Substitutions in a nanobody against a Bacillales histidine phosphatase family protein

The site on this target, a histidine phosphatase family protein from Bacillales, poses a problem of mixed chemistry. Aromatic and aliphatic side chains lie beside charged groups and loop backbone, so a binder must cover nonpolar surface without stranding polar atoms away from water. All structures and binding effects here are predictions from evaluating modelled interfaces, and none is measured.

Target sequence: MDIWLIRHGETDWNVSGRVQGWTDIPLNQTGRTQAQKLASYLEGIPFRQIYASDLSRALNTARAIAEKTGTPISTTRRLREQYFGQAEGLLREEKERRFPNGIPGAETPHDVEQRISQFLTDLVATPVQGRVILATHGGVVRAALRWLGQQNEPIDNTSITCLKYEGGAFRITAINATPHLLTPASLPTVSRMDISQHG

Starting nanobody (VHH): QVQLVESGGGLVQAEGSLRLSCLVSGDISGFFELGWYRQAPGKQREFVARIFFDDVTLYADSVRGRFTISKDNSKKTLYLQMGSLQPEDTAVYYCRLVSSREYWGQGTQVTVSS

Modelled complex:
């Protein structure tokens, strides 16, 4: 089984650096554009199912993909971002200043890791071959990678992180891929290639 | 560093065939996709074909049925078999690898005479 973890498109709170958690912040215009580019990039790939966080930023990223691929969506709270409780809406720096020893009643990074590891375990317990999408959040993707021994990875909006389940084990096969942000999806068969160069 | 080197380009008459190769070298632990792109004179680089780590292939509509992408993992080589070539296929062809970042080859020229 191949599992494609997708971080939702950009929101205004991503831009401002505010903690979102379970607060239902929608995609901004950039995030909607990212989601459409991702969907066009994925068009023609056979996916069996999309599992999406029920938070609108993730669900609407998944809906863009479903529209282009014809893949059904199933929503679940198990793919939600880390719950930050009272820190939701704070700047990241304010959260660390006000809650240096943890946020009462919130999830820890370990709680998110346990939640996503159990979801992945349940997912592969079904004797099904194929490719699935998990439309989720940056904290959840990082938690899955930590569970598999990979730490401190950047996870960009609409990035693709791939896991393969084979022989009773998960392997990381790609991290934070954004090929759709480098290749415009503007034409049916001939598209302008948007190549970003770093100096 | 990862390096991509294309070869197999050249001059061919319309309806002819060519096979492009892309040798992948350097320190790489895996990839998300390998692909072929092309850039005609005065035009932007465009998608031709790609193959994912799980062997799913995609083609631009303009080349579907004429071109075949494949890879040989033991040789670390990506291929593009090009058949029924037309003058509109004239371009520089580039190999692309996507992992945590993207890498490009320097390109190989394909010229199709009418």

Numbering runs sequentially along each chain and follows no antibody scheme. Each mutant is made from the parent sequence, meaning the best design so far.

Mutant 1. Binder phenylalanine 52 goes to tyrosine and serine 100 to aspartate. Phe52, in CDR2, rests against target Trp4, Tyr41 and Ile45, while Ser100, in CDR3, grazes target Ile175 and Asn176. Predicted binding is weaker, and the parent sequence stays. No reliable pose emerges. Burying either a hydroxyl or a charge could be costly, but the effects cannot be separated.

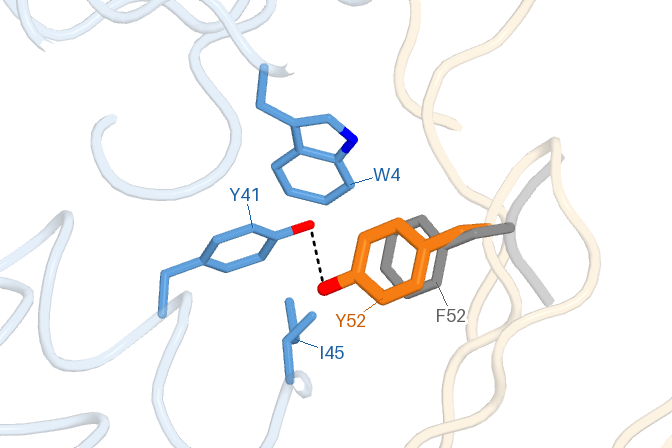
Phenylalanine 52 to tyrosine, with the old side chain gray, the new one orange, and target Trp4, Tyr41 and Ile45 blue. The close-ups each come from a single predicted structure, whose polar contacts are dashed; the discussion ignores those that don't recur across predictions.

Mutant 2. In CDR2, aspartate 54 goes to tyrosine and leucine 58 to methionine. Asp54 forms a salt bridge with target Arg131, close to the like-charged Asp2, and Leu58 lies on target Gly44 and Ile45. The pair is predicted to impair binding and is dropped. The new contacts are uncertain, though losing the salt bridge is a plausible cause.

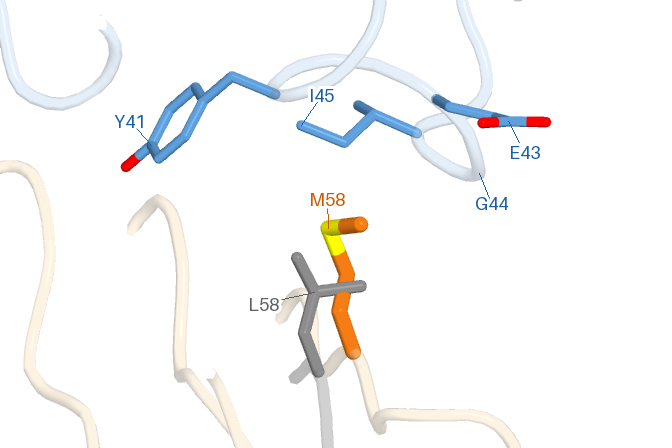
Leucine 58 to methionine beside target Tyr41, Glu43, Gly44 and Ile45.

Mutant 3. The substitution is phenylalanine 32 to tyrosine, in CDR1. Phe32 nestles among target Trp4, Tyr41, Ile160, Cys162, Ala174, Ala177 and Pro179. Predicted affinity decreases sharply, so Phe32 remains. The mutant cannot be placed reliably. Since only a hydroxyl is added, this largely nonpolar pocket probably lacks the room or a hydrogen-bond partner for it.

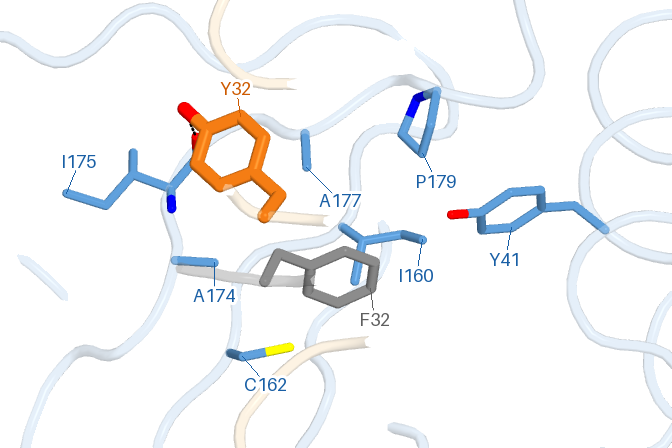
Phenylalanine 32 to tyrosine among target Tyr41, Ile160, Cys162, Ala174, Ala177 and Pro179.

Mutant 4. Binder phenylalanine 53 goes to methionine and serine 99 to valine. Phe53, in CDR2, covers target strand residues Trp4, Cys162 and Thr173, and Ser99, in CDR3, just reaches target Ala177. The mutant is predicted to bind more weakly and is set aside. With no dependable pose, the contacts offer no explanation.

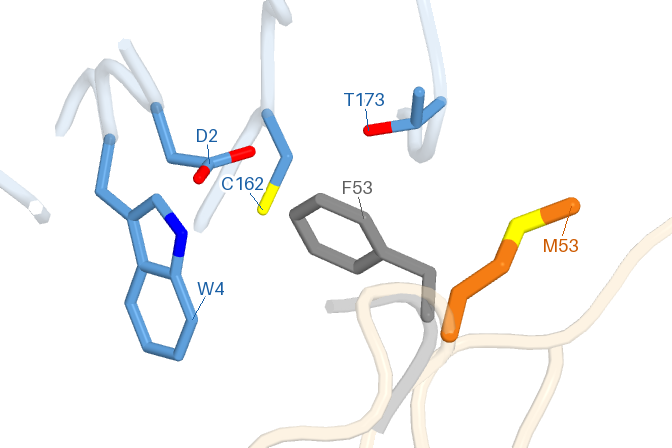
Phenylalanine 53 to methionine near target Asp2, Trp4, Cys162 and Thr173.

Mutant 5. In CDR1, phenylalanine 31 goes to histidine. The old ring only brushes target Thr173. Predicted binding is essentially unchanged, and the parent sequence stands. The pose moves, but His31 makes the same glancing contact, suggesting that neither ring contributes much.

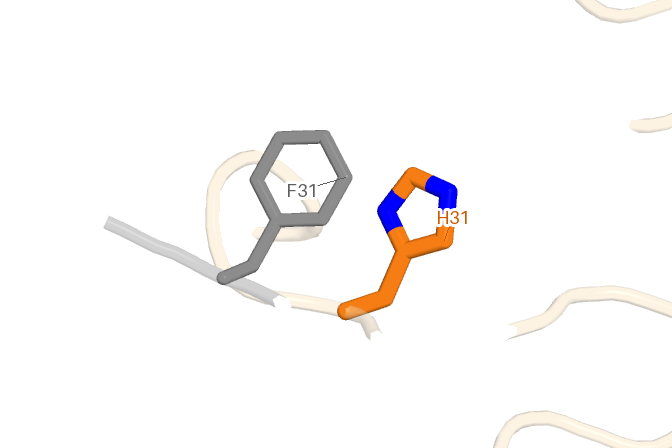
Phenylalanine 31 to histidine, with no target residue near enough to draw.

Mutant 6. Binder phenylalanine 52 goes to serine and serine 99 to aspartate. Phe52 contacts target Trp4, Tyr41 and Ile45, and Ser99 skims target Ala177. Predicted binding is much weaker, and neither substitution is kept. The geometry is unresolved. Serine probably leaves nonpolar surface uncovered, although the added charge may also matter.

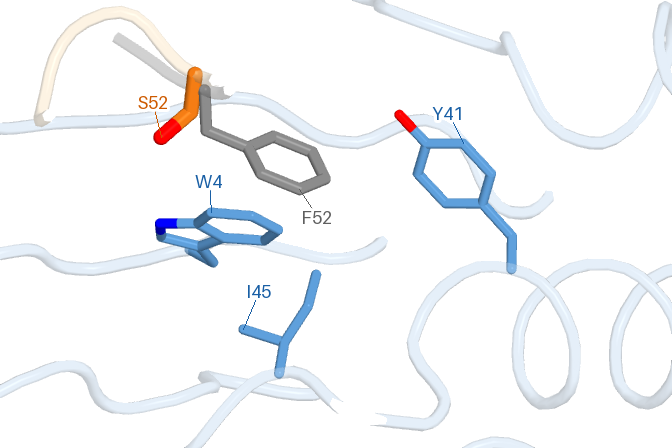
Phenylalanine 52 to serine, overlaid on the parent pose with target Trp4, Tyr41 and Ile45.

Mutant 7. In CDR2, valine 56 goes to isoleucine and leucine 58 to phenylalanine. Val56 lightly touches target Pro46 and Arg131, while Leu58 sits against target Gly44 and Ile45. The pair is predicted to diminish binding greatly and is discarded. No trustworthy pose results. Both side chains grow, so crowding against this target loop is one possibility.

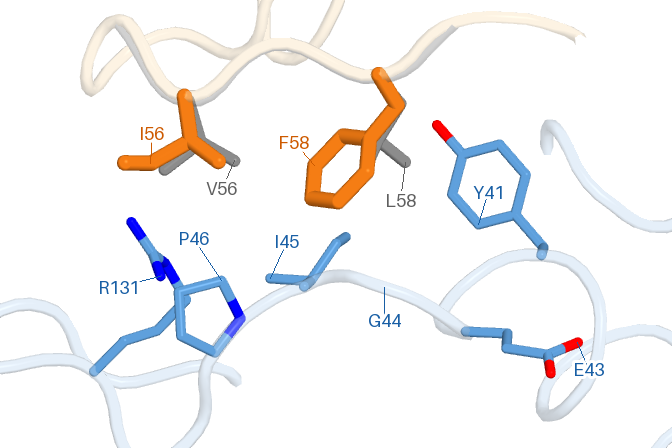
Leucine 58 to phenylalanine and valine 56 to isoleucine, overlaid on the parent pose near target Gly44, Ile45, Pro46 and Arg131.

Mutant 8. Binder valine 56 goes to glutamate, at the fringe of target Pro46 and Arg131. Predicted affinity decreases, and valine stays. The pose is too uncertain to show any pairing with Arg131. A nearby opposite charge may simply fail to repay the cost of stripping water from a carboxylate.

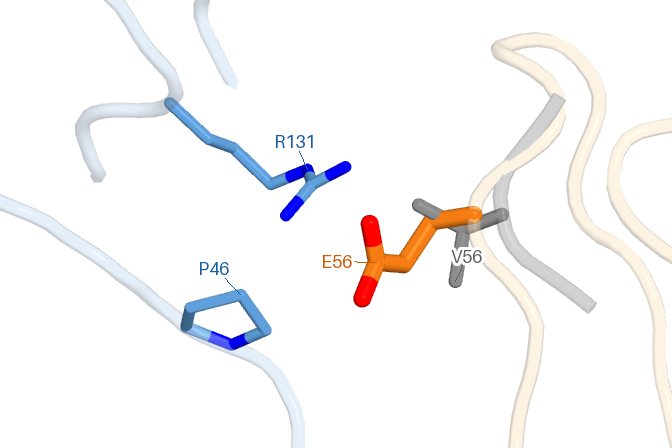
Valine 56 to glutamate beside target Pro46 and Arg131.

Mutant 9. Binder aspartate 54 goes to threonine and serine 100 to proline. Asp54 pairs with target Arg131 near Asp2, and Ser100 is in marginal contact with target Ile175 and Asn176. The mutant is predicted to bind far more weakly and is dropped. Its contacts cannot be assigned, but the lost charge or proline's constraint on CDR3 could be responsible.

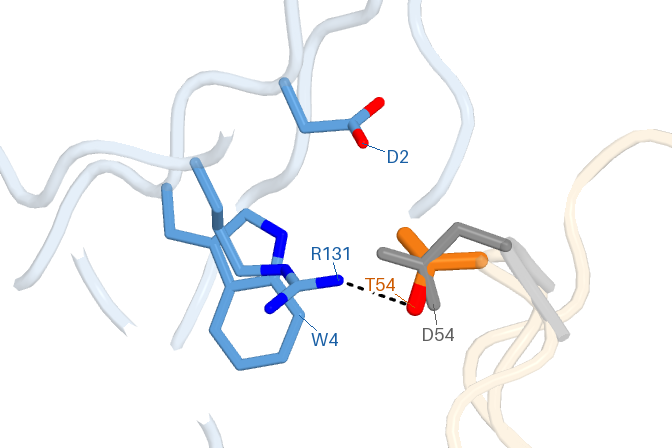
Aspartate 54 to threonine near target Asp2, Trp4 and Arg131.

Mutant 10. Binder leucine 58 goes to valine, where leucine leans on target Gly44 and Ile45. Predicted affinity holds about level, and the parent sequence is retained. In a shifted pose, Val58 only grazes target Glu43 and Ile45, which suggests that leucine's packing here is worth little.

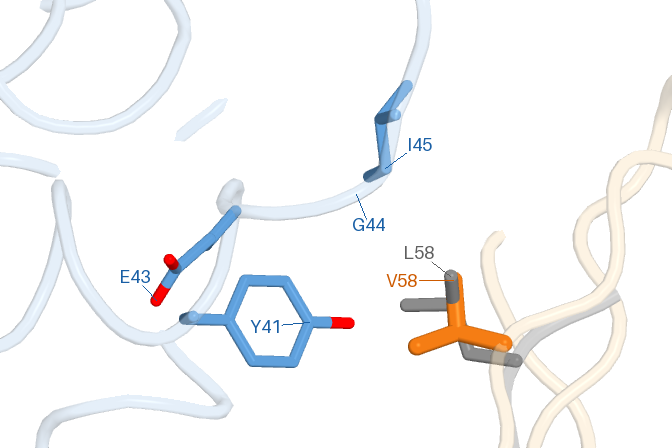
Leucine 58 to valine beside target Tyr41, Glu43, Gly44 and Ile45.

Mutant 11. In CDR1, glutamate 33 goes to phenylalanine. Glu33 lies against Tyr41, on a target helix, and hydrogen-bonds to it. The substitution is predicted to impair binding severely and is rejected. No reliable structure is available, but phenylalanine cannot make that bond, and its bulk may fit poorly.

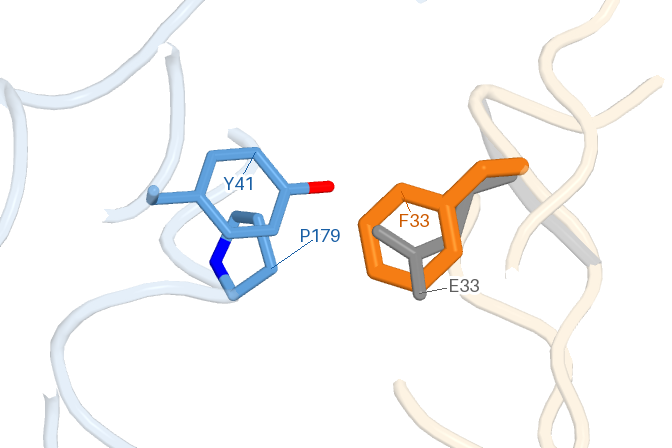
Glutamate 33 to phenylalanine, overlaid on the parent pose with target Tyr41 and Pro179.

Mutant 12. Binder aspartate 54 goes to asparagine, altering the partner of target Arg131 and neighbour of target Asp2. Predicted binding is far weaker, so Asp54 stays. The pose is undetermined. Because asparagine keeps the size but removes the charge, the salt bridge appears to outweigh any repulsion from Asp2.

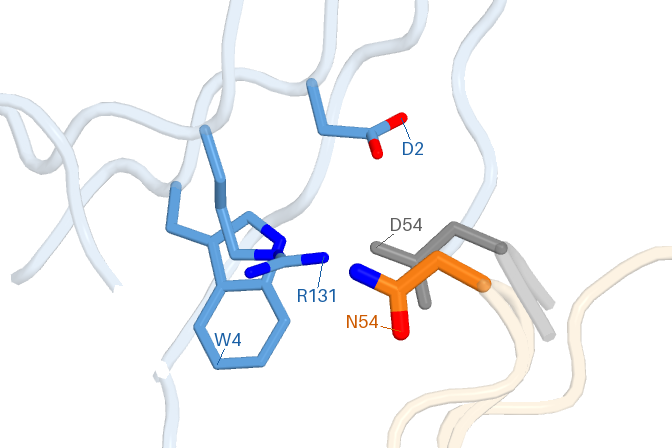
Aspartate 54 to asparagine near target Asp2, Trp4 and Arg131.

Mutant 13. Binder phenylalanine 52 goes to serine and phenylalanine 53 to tyrosine. Both old rings meet target Trp4, with Phe52 also on target Tyr41 and Ile45, and Phe53 on target Cys162 and Thr173. Predicted affinity decreases steeply, and the pair is discarded. No credible pose appears. Ser52 is shared with mutant 6, which casts suspicion on it without isolating it.

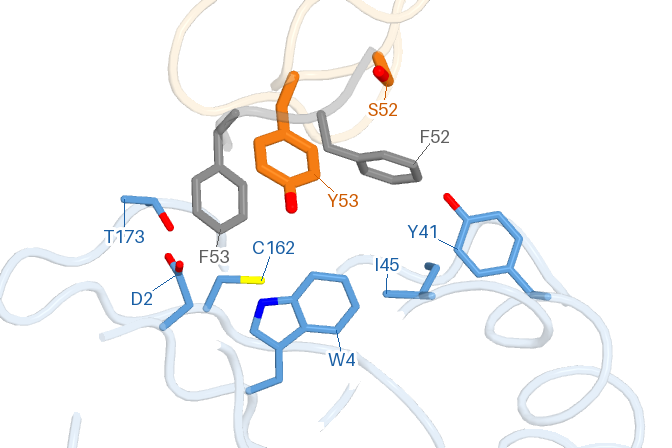
Phenylalanine 53 to tyrosine and phenylalanine 52 to serine near target Trp4, Tyr41, Ile45, Cys162 and Thr173.

Mutant 14. Binder phenylalanine 32 goes to valine and serine 99 to isoleucine. Phe32 fills the pocket around target Ile160 and Pro179, and Ser99 brushes target Ala177. The pair is predicted to diminish binding greatly and is dropped. The new contacts are unknown. Valine may be too short for the pocket, or isoleucine may disturb CDR3.

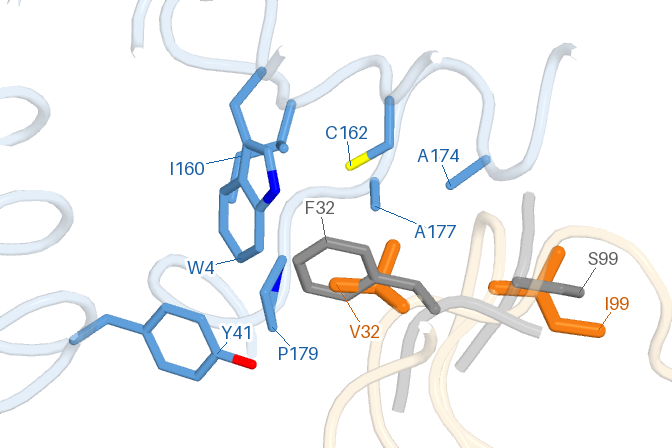
Phenylalanine 32 to valine and serine 99 to isoleucine near target Trp4, Tyr41, Ile160, Ala177 and Pro179.

Mutant 15. Binder phenylalanine 32 goes to leucine and serine 100 to valine. Phe32 occupies that same pocket, and Ser100 skims target Ile175 and Asn176. Predicted binding is stronger, and this becomes the parent sequence. The pose shifts, with Leu32 against target Trp4, Tyr41, Ile160 and Pro179, and Val100 just reaching Ile175. Leucine may offer enough nonpolar reach with an easier fit, but the gain belongs to the pair.

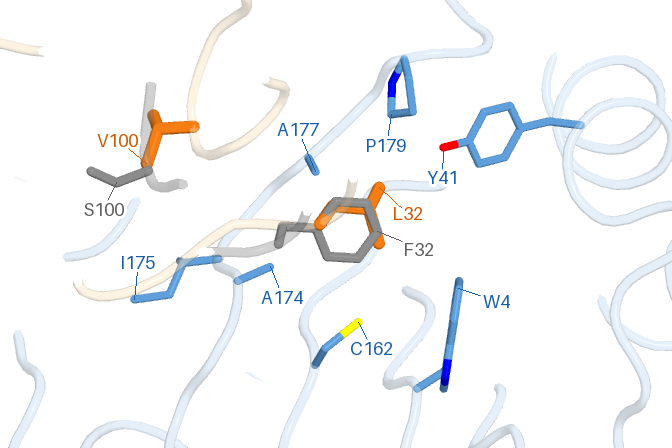
Phenylalanine 32 to leucine and serine 100 to valine near target Trp4, Tyr41, Ile175 and Pro179.

Mutant 16. Binder phenylalanine 53 goes to valine. In the current parent sequence, the ring contacts target Asp2, Trp4, Lys164 and Thr173. The substitution is predicted to improve binding and is carried forward. Val53 settles on target Cys162 and Thr173 as the pose moves, and binder Asp54 gains packing and a hydrogen bond with target Trp4. The compact side chain probably makes room for its neighbour.

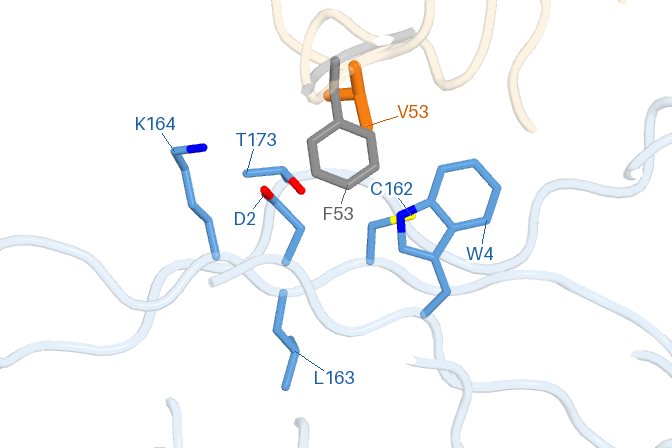
Phenylalanine 53 to valine near target Asp2, Trp4, Cys162, Lys164 and Thr173.

Mutant 17. Binder leucine 58 goes to asparagine, where leucine rests on target Gly44 and Ile45. The mutant is predicted to bind more tightly and becomes the parent sequence. Asn58 keeps those contacts and hydrogen-bonds to the backbone of target Glu43. The pose adjusts, parting binder Leu32 from target Trp4 and binder Arg45 from target Leu187. The new bond, unavailable to a nonpolar side chain, likely outweighs these losses.

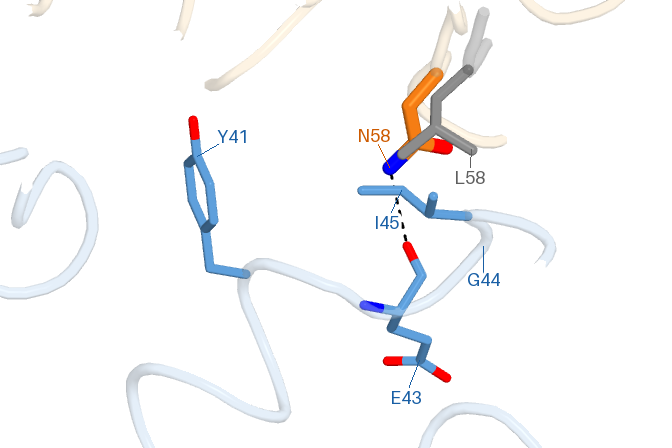
Leucine 58 to asparagine beside target Tyr41, Glu43, Gly44 and Ile45.

Mutant 18. In CDR1, glycine 30 goes to tyrosine. Gly30 scarcely meets target Thr173. Predicted affinity decreases sharply, and glycine is kept. Tyr30 lies against target Lys164, Arg171 and Thr173 and hydrogen-bonds to target Glu166. In the shifted pose, binder Leu32 regains target Trp4 but loses Ala177, and binder Val53 leaves target Cys162 and Thr173. The added contacts seem to come at the expense of more valuable packing.

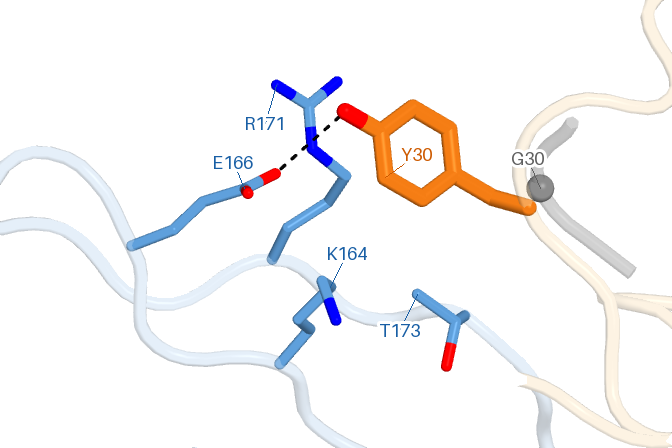
Glycine 30 to tyrosine, with the old binder overlaid on the new pose, near target Lys164, Glu166, Arg171 and Thr173.

The best design overall is mutant 17, carrying Leu32, Val53, Asn58 and Val100. Its predicted binding is much stronger than that of the starting nanobody, and its interface is modelled with confidence.

Final sequence: QVQLVESGGGLVQAEGSLRLSCLVSGDISGFLELGWYRQAPGKQREFVARIFVDDVTNYADSVRGRFTISKDNSKKTLYLQMGSLQPEDTAVYYCRLVSVREYWGQGTQVTVSS

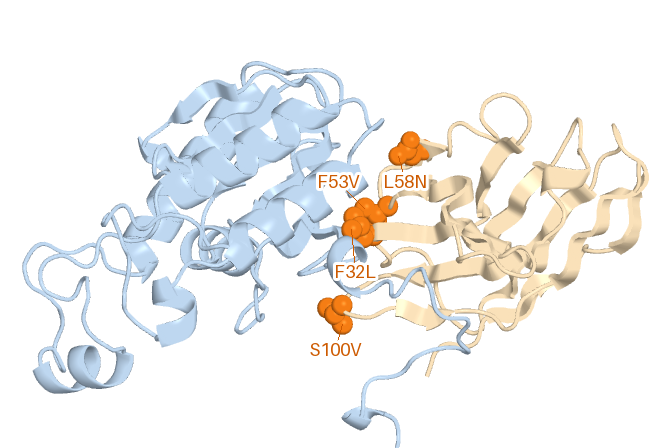
The final complex, with the target pale blue, the binder pale orange, and side chains that differ from the start as orange spheres.

The predictions favor an interface carried mainly by CDR1 and CDR2. Binder position 32 suits a nonpolar side chain with leucine's reach toward target Ile160, Ala174, Ala177 and Pro179. Position 52 appears to need phenylalanine over target Trp4, Tyr41 and Ile45, though it is never changed alone, and position 53 prefers compact valine against target Cys162 and Thr173.

Around this core, they favor specific polar partners: binder Glu33 for target Tyr41, a charged Asp54 for target Arg131 and Trp4, and Asn58 for the backbone of target Glu43. In CDR3, Arg96 and Val98 meet target Pro179 and Glu102 meets target Leu182, but these positions are untested. The predictions argue against tyrosine at binder positions 30 or 32, phenylalanine at 33, a neutral residue at 54, glutamate at 56, and enlarging 56 and 58 together.